Interviewer: The binder covers a mostly helical surface of a Streptomyces ESX-1 secretion-associated protein, where tyrosines lie among acidic and basic patches.

The target sequence is: MTASVQPAATNTFAALIACFSRDLAALLGEEQPGDVTPTGFIDLVERGMHFFGAARVDYLQRAGEELDYAVGHLTDALTITGADQRDRLARARTHLRYALETIR

The starting antibody Fv, numbered sequentially along each chain, is: VH: QVQLVQSGAEVKKPGASVKVSCKASGYTFTGYYANWVRQAPRQGLEWMGMINPANGQTRYAQKFKDRVTMTRDTSTSTVYMELSSLRSEDTAVYYCARKRLYRPGGGLDYWGQGTLVTVSS VL: DIVMTQTPLSLSVTPGQPASISCRSSESLVEPNGFNYLYWYLHKPGQPPQLLIYLADDRVSGVPDRFSGSGSGTDFTLKISRVEAEDVGVYYCMQVLQYPRTFGGGTKVEIK

The two are predicted to dock like this:
């Protein structure tokens, strides 16, 4: 079983949405929306946070905690620009990747 | 606005039980674990355990496992911690705590005001 | 259980001077993602504990920038670049990597 190669990371909302929204929606049993905004993406990640955070199994709870960190960084990124925004988004990307890897 | 309001101070004799309540408001109660931490006089903070309010699942620190029971009432958004077979070393301020949505993740950043439980003969 | 050891047990600091608090864990708190699962709290008299720093180095919004956290793996430091009267209290580190969550023994900071 081979993992797919992820695209080279960039630290924008569009890049994170492209990288994570489909997989997270699928894990939640939701349809992939046709147009995902930054706030829509944060809402999706937050739903994942609640769903996995409420799980009885430790590794799923851990994934929920990682999604919580991501929600925090993504929310902060909405109101800032430049290098500070890129930093928040880079941290969010790392938490998102770790959460999805942990769920497997 | 997130608030955690705890029941008032209690005085107990050794061997008794105490039940401390923590009423939550300002957030989705069933979406977050409620945690209990205590601090004995002149001592540090000690994590006791947590409860998932959605389904009642608990996790207790081994030290308290045989004496602590955590419960919740979703209709009143209230969690409870009951500690039995009290000893003088159980004298402490007992805090309920919950992590904050959106900043910071993972930690205990909303705390109740604390409930002093005094165990004396 | 992960044991957290803080040093020093207390600090007496002249106002405006720096302070440095160390926290050591019995097991590594860094995960493959590069984050260190370590928090810093301040417990002021008469108030519940407040979170200052999460994930070793990320300051909570509203916490003054004179507070900074650093470290990786098992050794962590909280620094206060210029101690003020409002900074008096007991500082705790807490690991959030595994259960049970465990705190350091605390470091009391006071003004001399």
């Amino acid at each position: 079983m081979t993992a797919s190669v992820q695209p080279a990371a960039t630290n924008t909302f569009a890049a994170l949405i492209a990288c994570f929204s489909r997989d997270l929606a699928a894990l939640l049993g939701e349809e992939q929306p046709g147009d995902v905004t930054p706030t829509g993406f944060i809402d999706l990640v937050e739903r994942g946070m609640h769903f996995f955070g409420a799980a009885r199994v430790d590794y799923l709870q851990r994934a929920g905690e990682e999604l919580d960190y991501a929600v925090g960084h993504l929310t902060d990124a909405l109101t800032i620009t430049g290098a500070d925004q890129r930093d928040r988004l880079a941290r969010a990307r790392t938490h998102l990747r770790y959460a999805l890897e942990t769920i497997r | 606005q997130v608030q955690l309001v705890q029941s008032g101070a209690e005085v107990k004799k050794p061997g008794a039980s105490v039940k401390v309540s923590c009423k939550a408001s300002g957030y989705t109660f069933t979406g977050y674990y409620a945690n209990w931490v205590r601090q004995a006089p002149r001592q540090g903070l000690e994590w006791m355990g947590m409860i998932n309010p959605a389904n009642g699942q608990t996790r207790y620190a081994q030290k308290f496992k045989d004496r602590v029971t955590m419960t919740r009432d979703t209709s009143t958004s209230t969690v409870y911690m009951e500690l039995s077979s009290l000893r003088s070393e159980d004298t402490a301020v007992y805090y309920c705590a919950r992590k904050r949505l959106y900043r910071p993740g993972g930690g205990l950043d909303y705390w109740g005001q604390g409930t002093l439980v005094t165990v004396s003969s | 259980d992960i044991v957290m050891t803080q040093t020093p047990l207390s600090l007496s600091v002249t106002p405006g001077q720096p302070a440095s608090i160390s926290c050591r864990s019995s097991e590594s708190l860094v995960e493959p993602n590069g984050f260190n699962y370590l928090y810093w709290y301040l417990h002021k008299p008469g108030q519940p504990p407040q979170l200052l720093i999460y994930l070793a180095d990320d300051r909570v919004s509203g916490v003054p920038d004179r507070f900074s956290g650093s470290g990786s793996g098992t050794d962590f430091t909280l620094k206060i670049s210029r101690v003020e009267a409002e900074d008096v209290g007991v500082y705790y580190c807490m690991q959030v990597l595994q259960y049970p969550r465990t705190f350091g023994g605390g470091t009391k900071v006071e003004i001399k």

What kind of evidence do we have?

Designer: Every structure and binding effect here is computed with a model, not measured.

Interviewer: What comes of heavy-chain p.Gly31Tyr with light-chain p.Glu31Leu and p.Leu97Arg?

Designer: The glycine grazes target His50, the glutamate hydrogen-bonds to target Tyr98, and the leucine brushes target Arg62. The modelled interaction gets stronger, making this the running best. The new tyrosine packs against His50, leucine against Arg62 and Tyr98, and arginine's backbone bonds to Arg62. Added packing may help, though no swap is isolated.

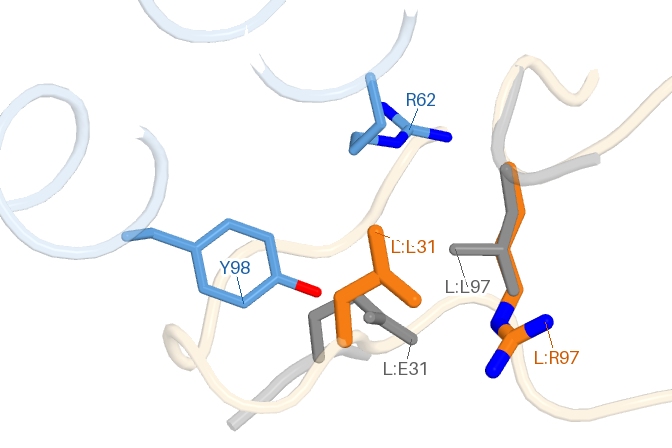
Light-chain p.Glu31Leu and p.Leu97Arg beside target Arg62 and Tyr98, with old side chains gray, new ones orange and target residues blue. These views use one predicted model apiece and draw its polar contacts as dashes; some don't hold up in repeat predictions, and the text doesn't count them.

Interviewer: Building on that, what about heavy-chain p.Tyr32Phe and p.Arg59Phe with light-chain p.Asp58Glu?

Designer: The tyrosine rests on target His50, the arginine bonds to target Asp58 and Gln61, and the aspartate salt-bridges target Arg88 and Arg91. Computed binding goes down sharply, with no reliable pose. Disturbed charge pairing is a possible cause.

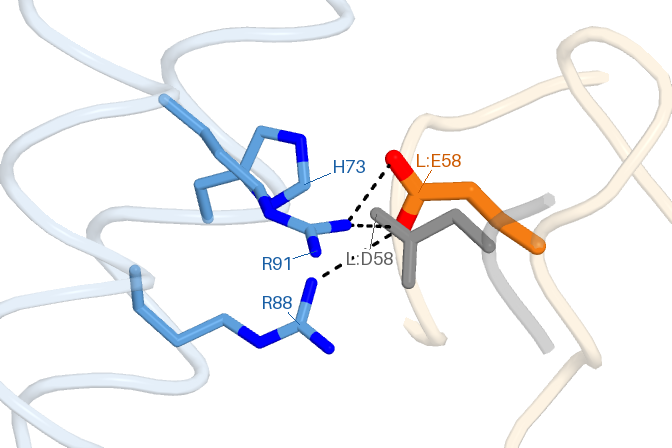
Light-chain p.Asp58Glu near target His73, Arg88 and Arg91.

Interviewer: And heavy-chain p.Tyr31Phe with light-chain p.Asp57Tyr and p.Asp58Arg?

Designer: The tyrosine meets target His50, while the CDR-L2 aspartates face the target's Arg88 and Arg91 patch. This variant is predicted to weaken binding greatly. Its placement is uncertain, but arginine facing arginines would plausibly be repelled.

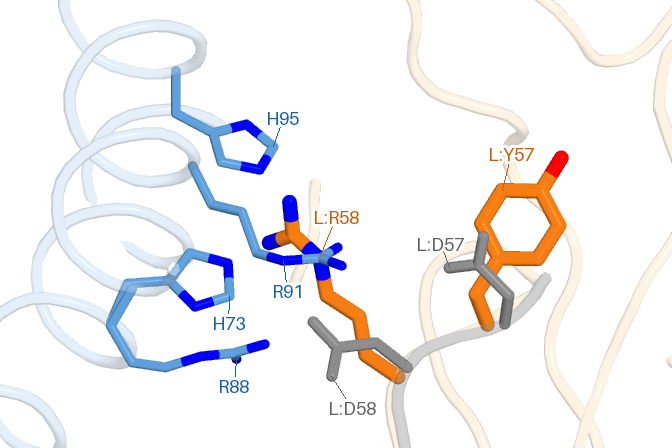
Light-chain p.Asp57Tyr and p.Asp58Arg, overlaid on the earlier pose, near target Arg88 and Arg91.

Interviewer: How do light-chain p.Asn33Ser and p.Tyr39Gly fare?

Designer: The asparagine bonds to target Glu66 and touches target Tyr98; the tyrosine packs and hydrogen-bonds with target Tyr69. The modelled interaction gets weaker. Serine keeps only Tyr98 and glycine holds nothing steadily, losses that probably outweigh new hydrogen bonds elsewhere.

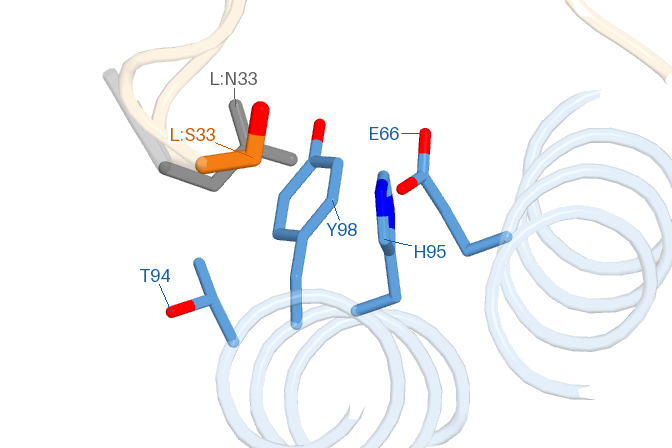
Light-chain p.Asn33Ser beside target Glu66 and Tyr98.

Interviewer: What about heavy-chain p.Arg59Gln and p.Leu101Tyr with light-chain p.Tyr54Ile?

Designer: The arginine pairs with target Asp58, the leucine contacts target Met49, and the framework tyrosine spans target Tyr69 and His73. Computed binding goes down. The new tyrosine adds target Asp68, but glutamine loses the salt bridge and isoleucine loses His73, which likely costs more.

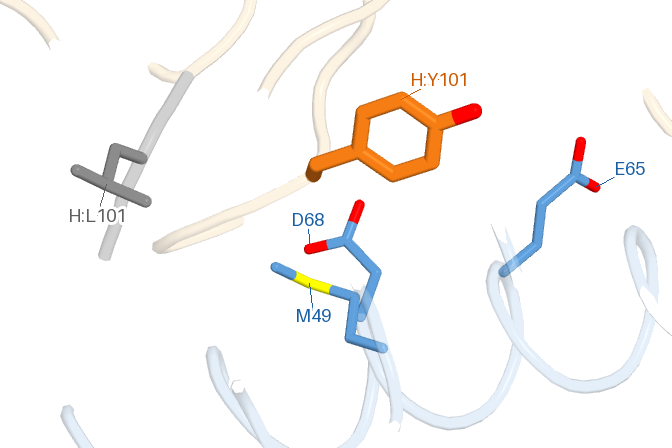
Heavy-chain p.Leu101Tyr near target Met49 and Asp68, with the old binder overlaid on the new pose.

Interviewer: Suppose the swaps are light-chain p.Phe35Gln, p.Tyr39Phe and p.Tyr54Val?

Designer: The phenylalanine lies against target Thr94 and His95, and both tyrosines contact target Tyr69. Predicted binding is far weaker, without a trustworthy pose. Removing two rings and a hydrogen-bonding hydroxyl may leave these helices poorly covered.

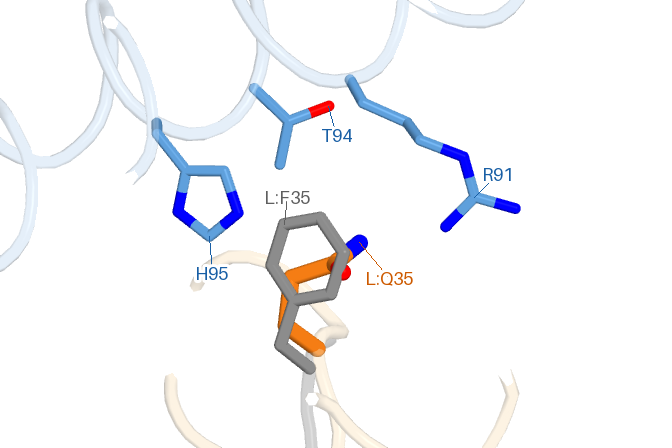
Light-chain p.Phe35Gln beside target Arg91, Thr94 and His95.

Interviewer: And light-chain p.Asp58Arg, p.Arg97Ser and p.Tyr99Gly?

Designer: In order, the originals bond to target Arg88 and Arg91, target Arg62, and target Glu65. Computed binding drops steeply. The geometry is unresolved, though the same charge reversal is again a suspect.

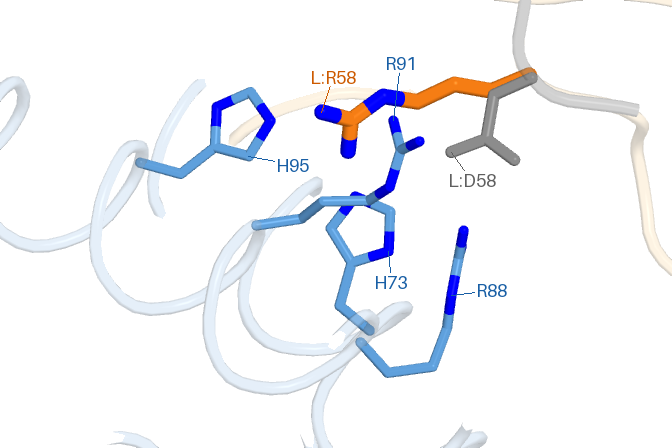
Light-chain p.Asp58Arg, overlaid on the earlier pose, near target Arg88 and Arg91.

Interviewer: What do heavy-chain p.Arg100Pro and p.Leu101Arg do in CDR-H3?

Designer: The arginine only skims target Asp68, and the leucine sits on target Met49. Predicted binding is about unchanged, so the running best stays. The new arginine salt-bridges target Glu46, but lost packing, including some from the light chain, may offset that.

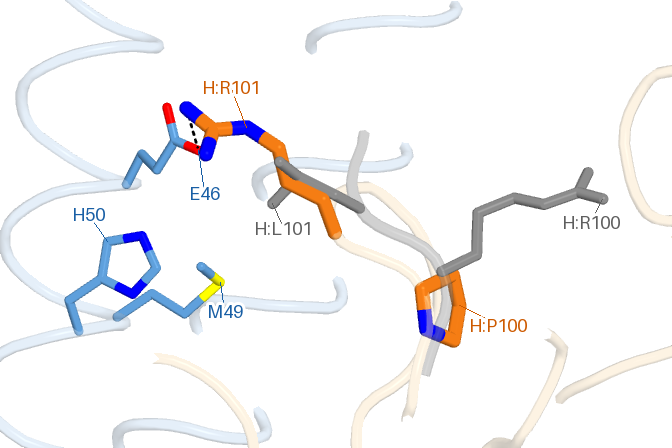
Heavy-chain p.Arg100Pro and p.Leu101Arg with target Glu46, Met49 and His50.

Interviewer: How about heavy-chain p.Tyr31Gly and p.Asn55Ser with light-chain p.Asn33His?

Designer: The tyrosine contacts target His50, the heavy-chain asparagine grazes target Ala54 and Arg56, and the light-chain one engages target Glu66 and Tyr98. The modelled interaction gets much weaker. Histidine keeps both contacts, but glycine and serine make no lasting ones. That may contribute, along with contacts to target Glu65 and Glu66 lost by light-chain tyrosines.

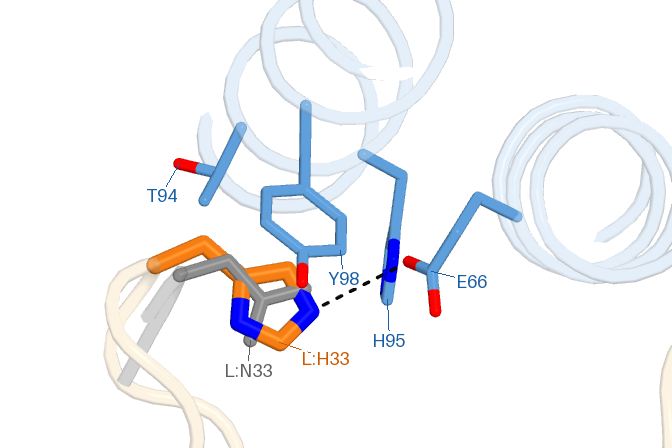
Light-chain p.Asn33His beside target Glu66 and Tyr98.

Interviewer: What follows from heavy-chain p.Gly106Leu and light-chain p.Tyr37Trp?

Designer: The glycine lies just against target Asp68 and Tyr69; the tyrosine bonds to target Glu66 and packs against Tyr69. The pair is predicted to weaken binding severely. No dependable pose emerges, but the extra bulk may not fit.

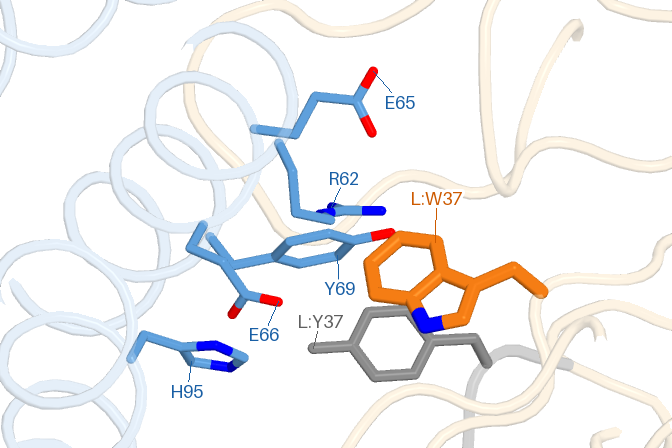
Light-chain p.Tyr37Trp among target Arg62, Glu66 and Tyr69.

Interviewer: And heavy-chain p.Tyr31Thr with p.Arg59Tyr?

Designer: The old tyrosine touches target His50, and the arginine bonds to target Asp58 and Gln61. Computed binding holds roughly level, and neither swap is kept. Threonine still reaches His50. The salt bridge goes while heavy-chain Tyr33 gains packing against Gln61, suggesting that bridge is replaceable.

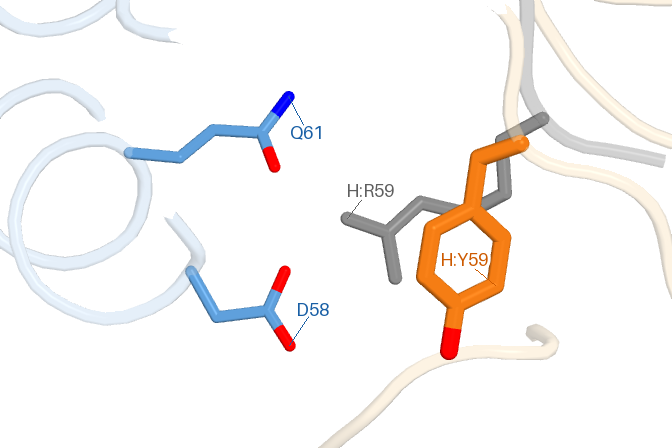
Heavy-chain p.Arg59Tyr beside target Asp58 and Gln61.

Interviewer: What about heavy-chain p.Gly105Arg with light-chain p.Tyr37Val?

Designer: The glycine brushes target Asp68 and Tyr69, while the tyrosine holds target Glu66 and Tyr69. Modelled binding weakens greatly. Arginine salt-bridges target Glu65, but valine has no stable contact, the binder shifts, and light-chain Leu31 loses its packing. New charge pairs apparently cannot replace the original fit.

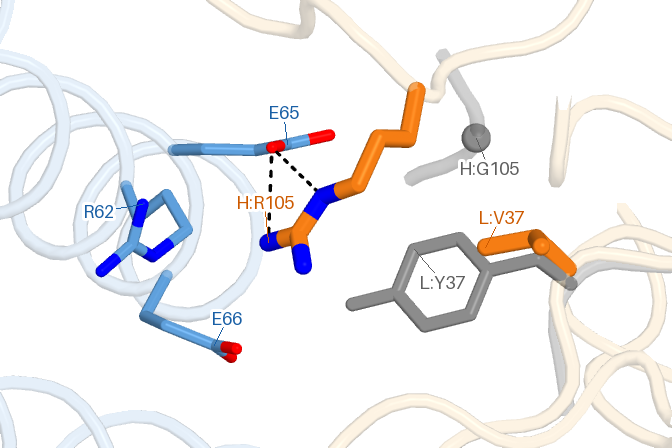
Heavy-chain p.Gly105Arg and light-chain p.Tyr37Val near target Glu65 and Glu66, with the old binder overlaid on the new pose.

Interviewer: Take heavy-chain p.Arg103Leu with light-chain p.Leu31Asp and p.Tyr99Lys.

Designer: The arginine scarcely reaches target Gly72, the leucine covers target Arg62 and Tyr98, and the tyrosine bonds to target Glu65. Computed binding falls a long way, leaving the pose in doubt. Aspartate may be a poor substitute for leucine's nonpolar packing.

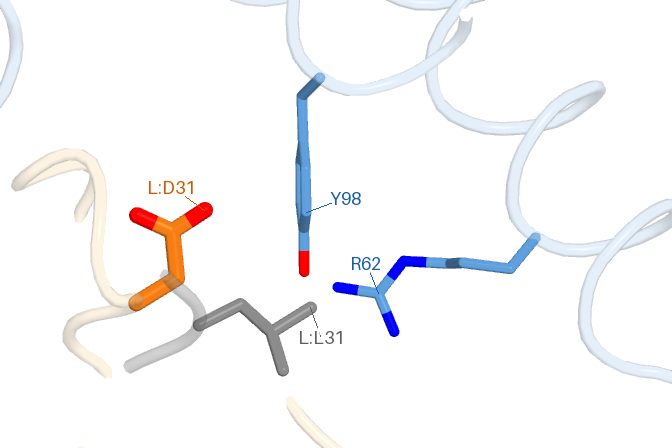
Light-chain p.Leu31Asp beside target Arg62 and Tyr98.

Interviewer: And heavy-chain p.Arg100Gly and p.Pro104Gly with light-chain p.Tyr37Glu?

Designer: The arginine skims target Asp68, the proline rests on target Gly72, His73 and Asp76, and the tyrosine bonds to target Glu66. The modelled interaction gets far weaker, with no convincing placement. Glycines could loosen CDR-H3, and glutamate could repel Glu66.

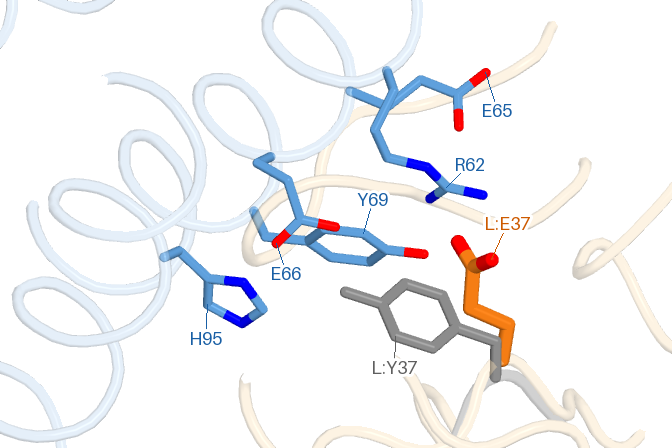
Light-chain p.Tyr37Glu, overlaid on the earlier pose, near target Glu65, Glu66 and Tyr69.

Interviewer: How does heavy-chain p.Asn55Tyr fare with light-chain p.Leu31Gly?

Designer: The asparagine lightly touches target Ala54 and Arg56; the leucine packs against target Arg62 and Tyr98. This variant is predicted to weaken binding sharply. Tyrosine settles on Ala54, but glycine loses both of leucine's contacts, the likelier cause.

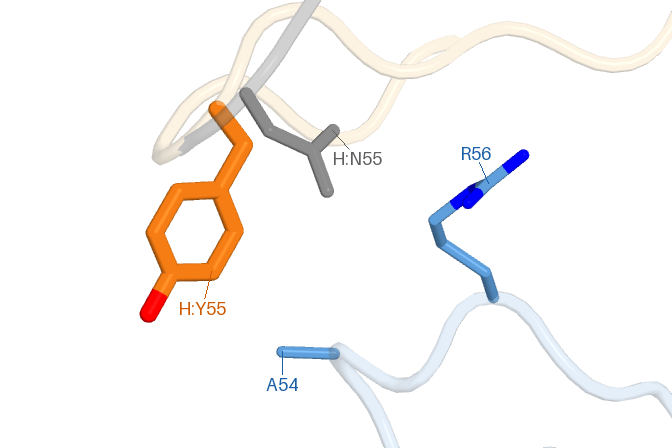
Heavy-chain p.Asn55Tyr beside target Ala54 and Arg56.

Interviewer: What about heavy-chain p.Tyr32Pro and p.Lys99Arg?

Designer: The tyrosine leans on target His50, and the lysine salt-bridges target Asp68. Computed binding goes up, and this becomes the running best. Arginine keeps the bridge and adds packing against target Tyr69, while heavy-chain Arg103 gains target Thr75. Proline has no steady contact, and heavy-chain Tyr31 leaves His50. Arginine's broad, flat tip may suit this spot, though either swap could be responsible.

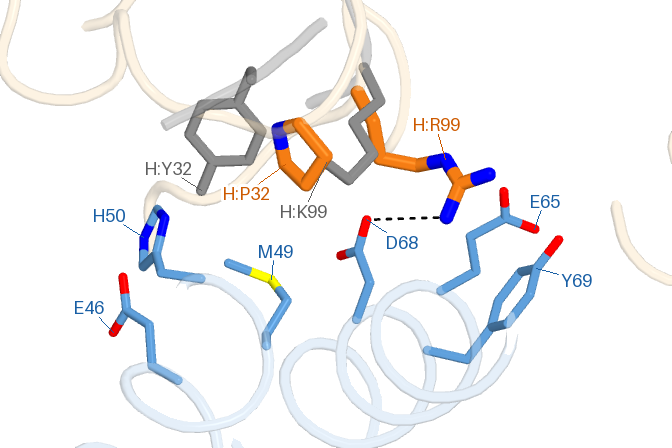
Heavy-chain p.Tyr32Pro and p.Lys99Arg with target His50, Asp68 and Tyr69.

Interviewer: From there, what of heavy-chain p.Arg103Asn with light-chain p.Asn33His and p.Asp57Gly?

Designer: The arginine now salt-bridges target Asp43, the asparagine bonds to target Glu66, and the aspartate pairs with target Arg91. The modelled interaction gets much weaker. Histidine retains packing against target Tyr98, but all three polar links vanish, which probably explains the drop.

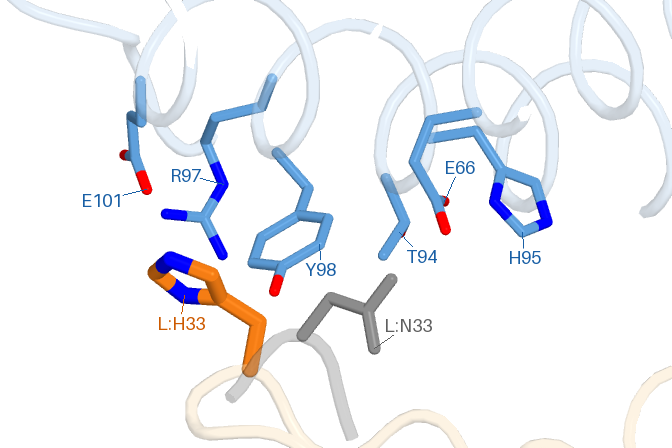
Light-chain p.Asn33His near target Glu66, His95 and Tyr98.

Interviewer: Which design comes out best overall?

Designer: The one carrying heavy-chain p.Gly31Tyr, p.Tyr32Pro and p.Lys99Arg with light-chain p.Glu31Leu and p.Leu97Arg. Its predicted binding is far stronger than the starting design's, and its interface is confidently modelled, with heavy-chain Tyr31 now hydrogen-bonded to target Asp68.

Its sequence is: VH: QVQLVQSGAEVKKPGASVKVSCKASGYTFTYPYANWVRQAPRQGLEWMGMINPANGQTRYAQKFKDRVTMTRDTSTSTVYMELSSLRSEDTAVYYCARRRLYRPGGGLDYWGQGTLVTVSS VL: DIVMTQTPLSLSVTPGQPASISCRSSESLVLPNGFNYLYWYLHKPGQPPQLLIYLADDRVSGVPDRFSGSGSGTDFTLKISRVEAEDVGVYYCMQVRQYPRTFGGGTKVEIK

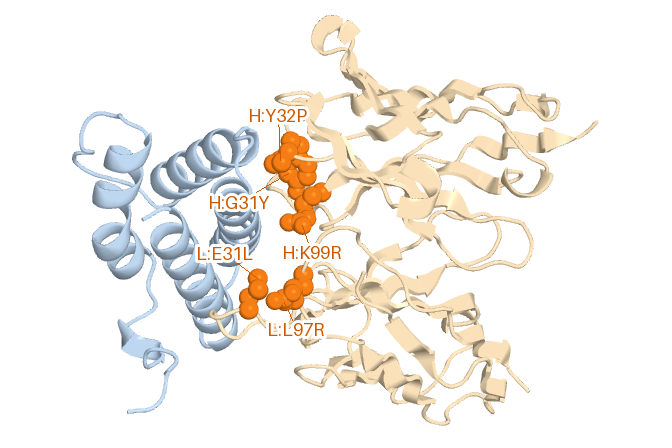
The whole final complex, with the target pale blue, the binder pale orange and side chains that differ from the start as orange spheres.

Interviewer: So what does this target want from a binder?

Designer: The swaps come in groups, so each position's role is inferred. The predictions favor light-chain Tyr37, Tyr39 and Tyr54 around target Tyr69, and light-chain Phe35 against target Thr94 and His95. They also favor nonpolar light-chain Leu31 across target Arg62 and Tyr98, with light-chain Asn33 hydrogen-bonding to target Glu66.

For charge, they favor acidic light-chain Asp57 and Asp58 at the target's Arg88 and Arg91 patch, and basic heavy-chain Arg99 and Arg103 facing target Asp68 and Asp43. Heavy-chain positions 59 and 101 tolerate some alternatives. The predictions disfavor variants that put positive charge at light-chain 58, replace light-chain Tyr37, strip the packing from light-chain 31, or enlarge heavy-chain Gly105 or Gly106.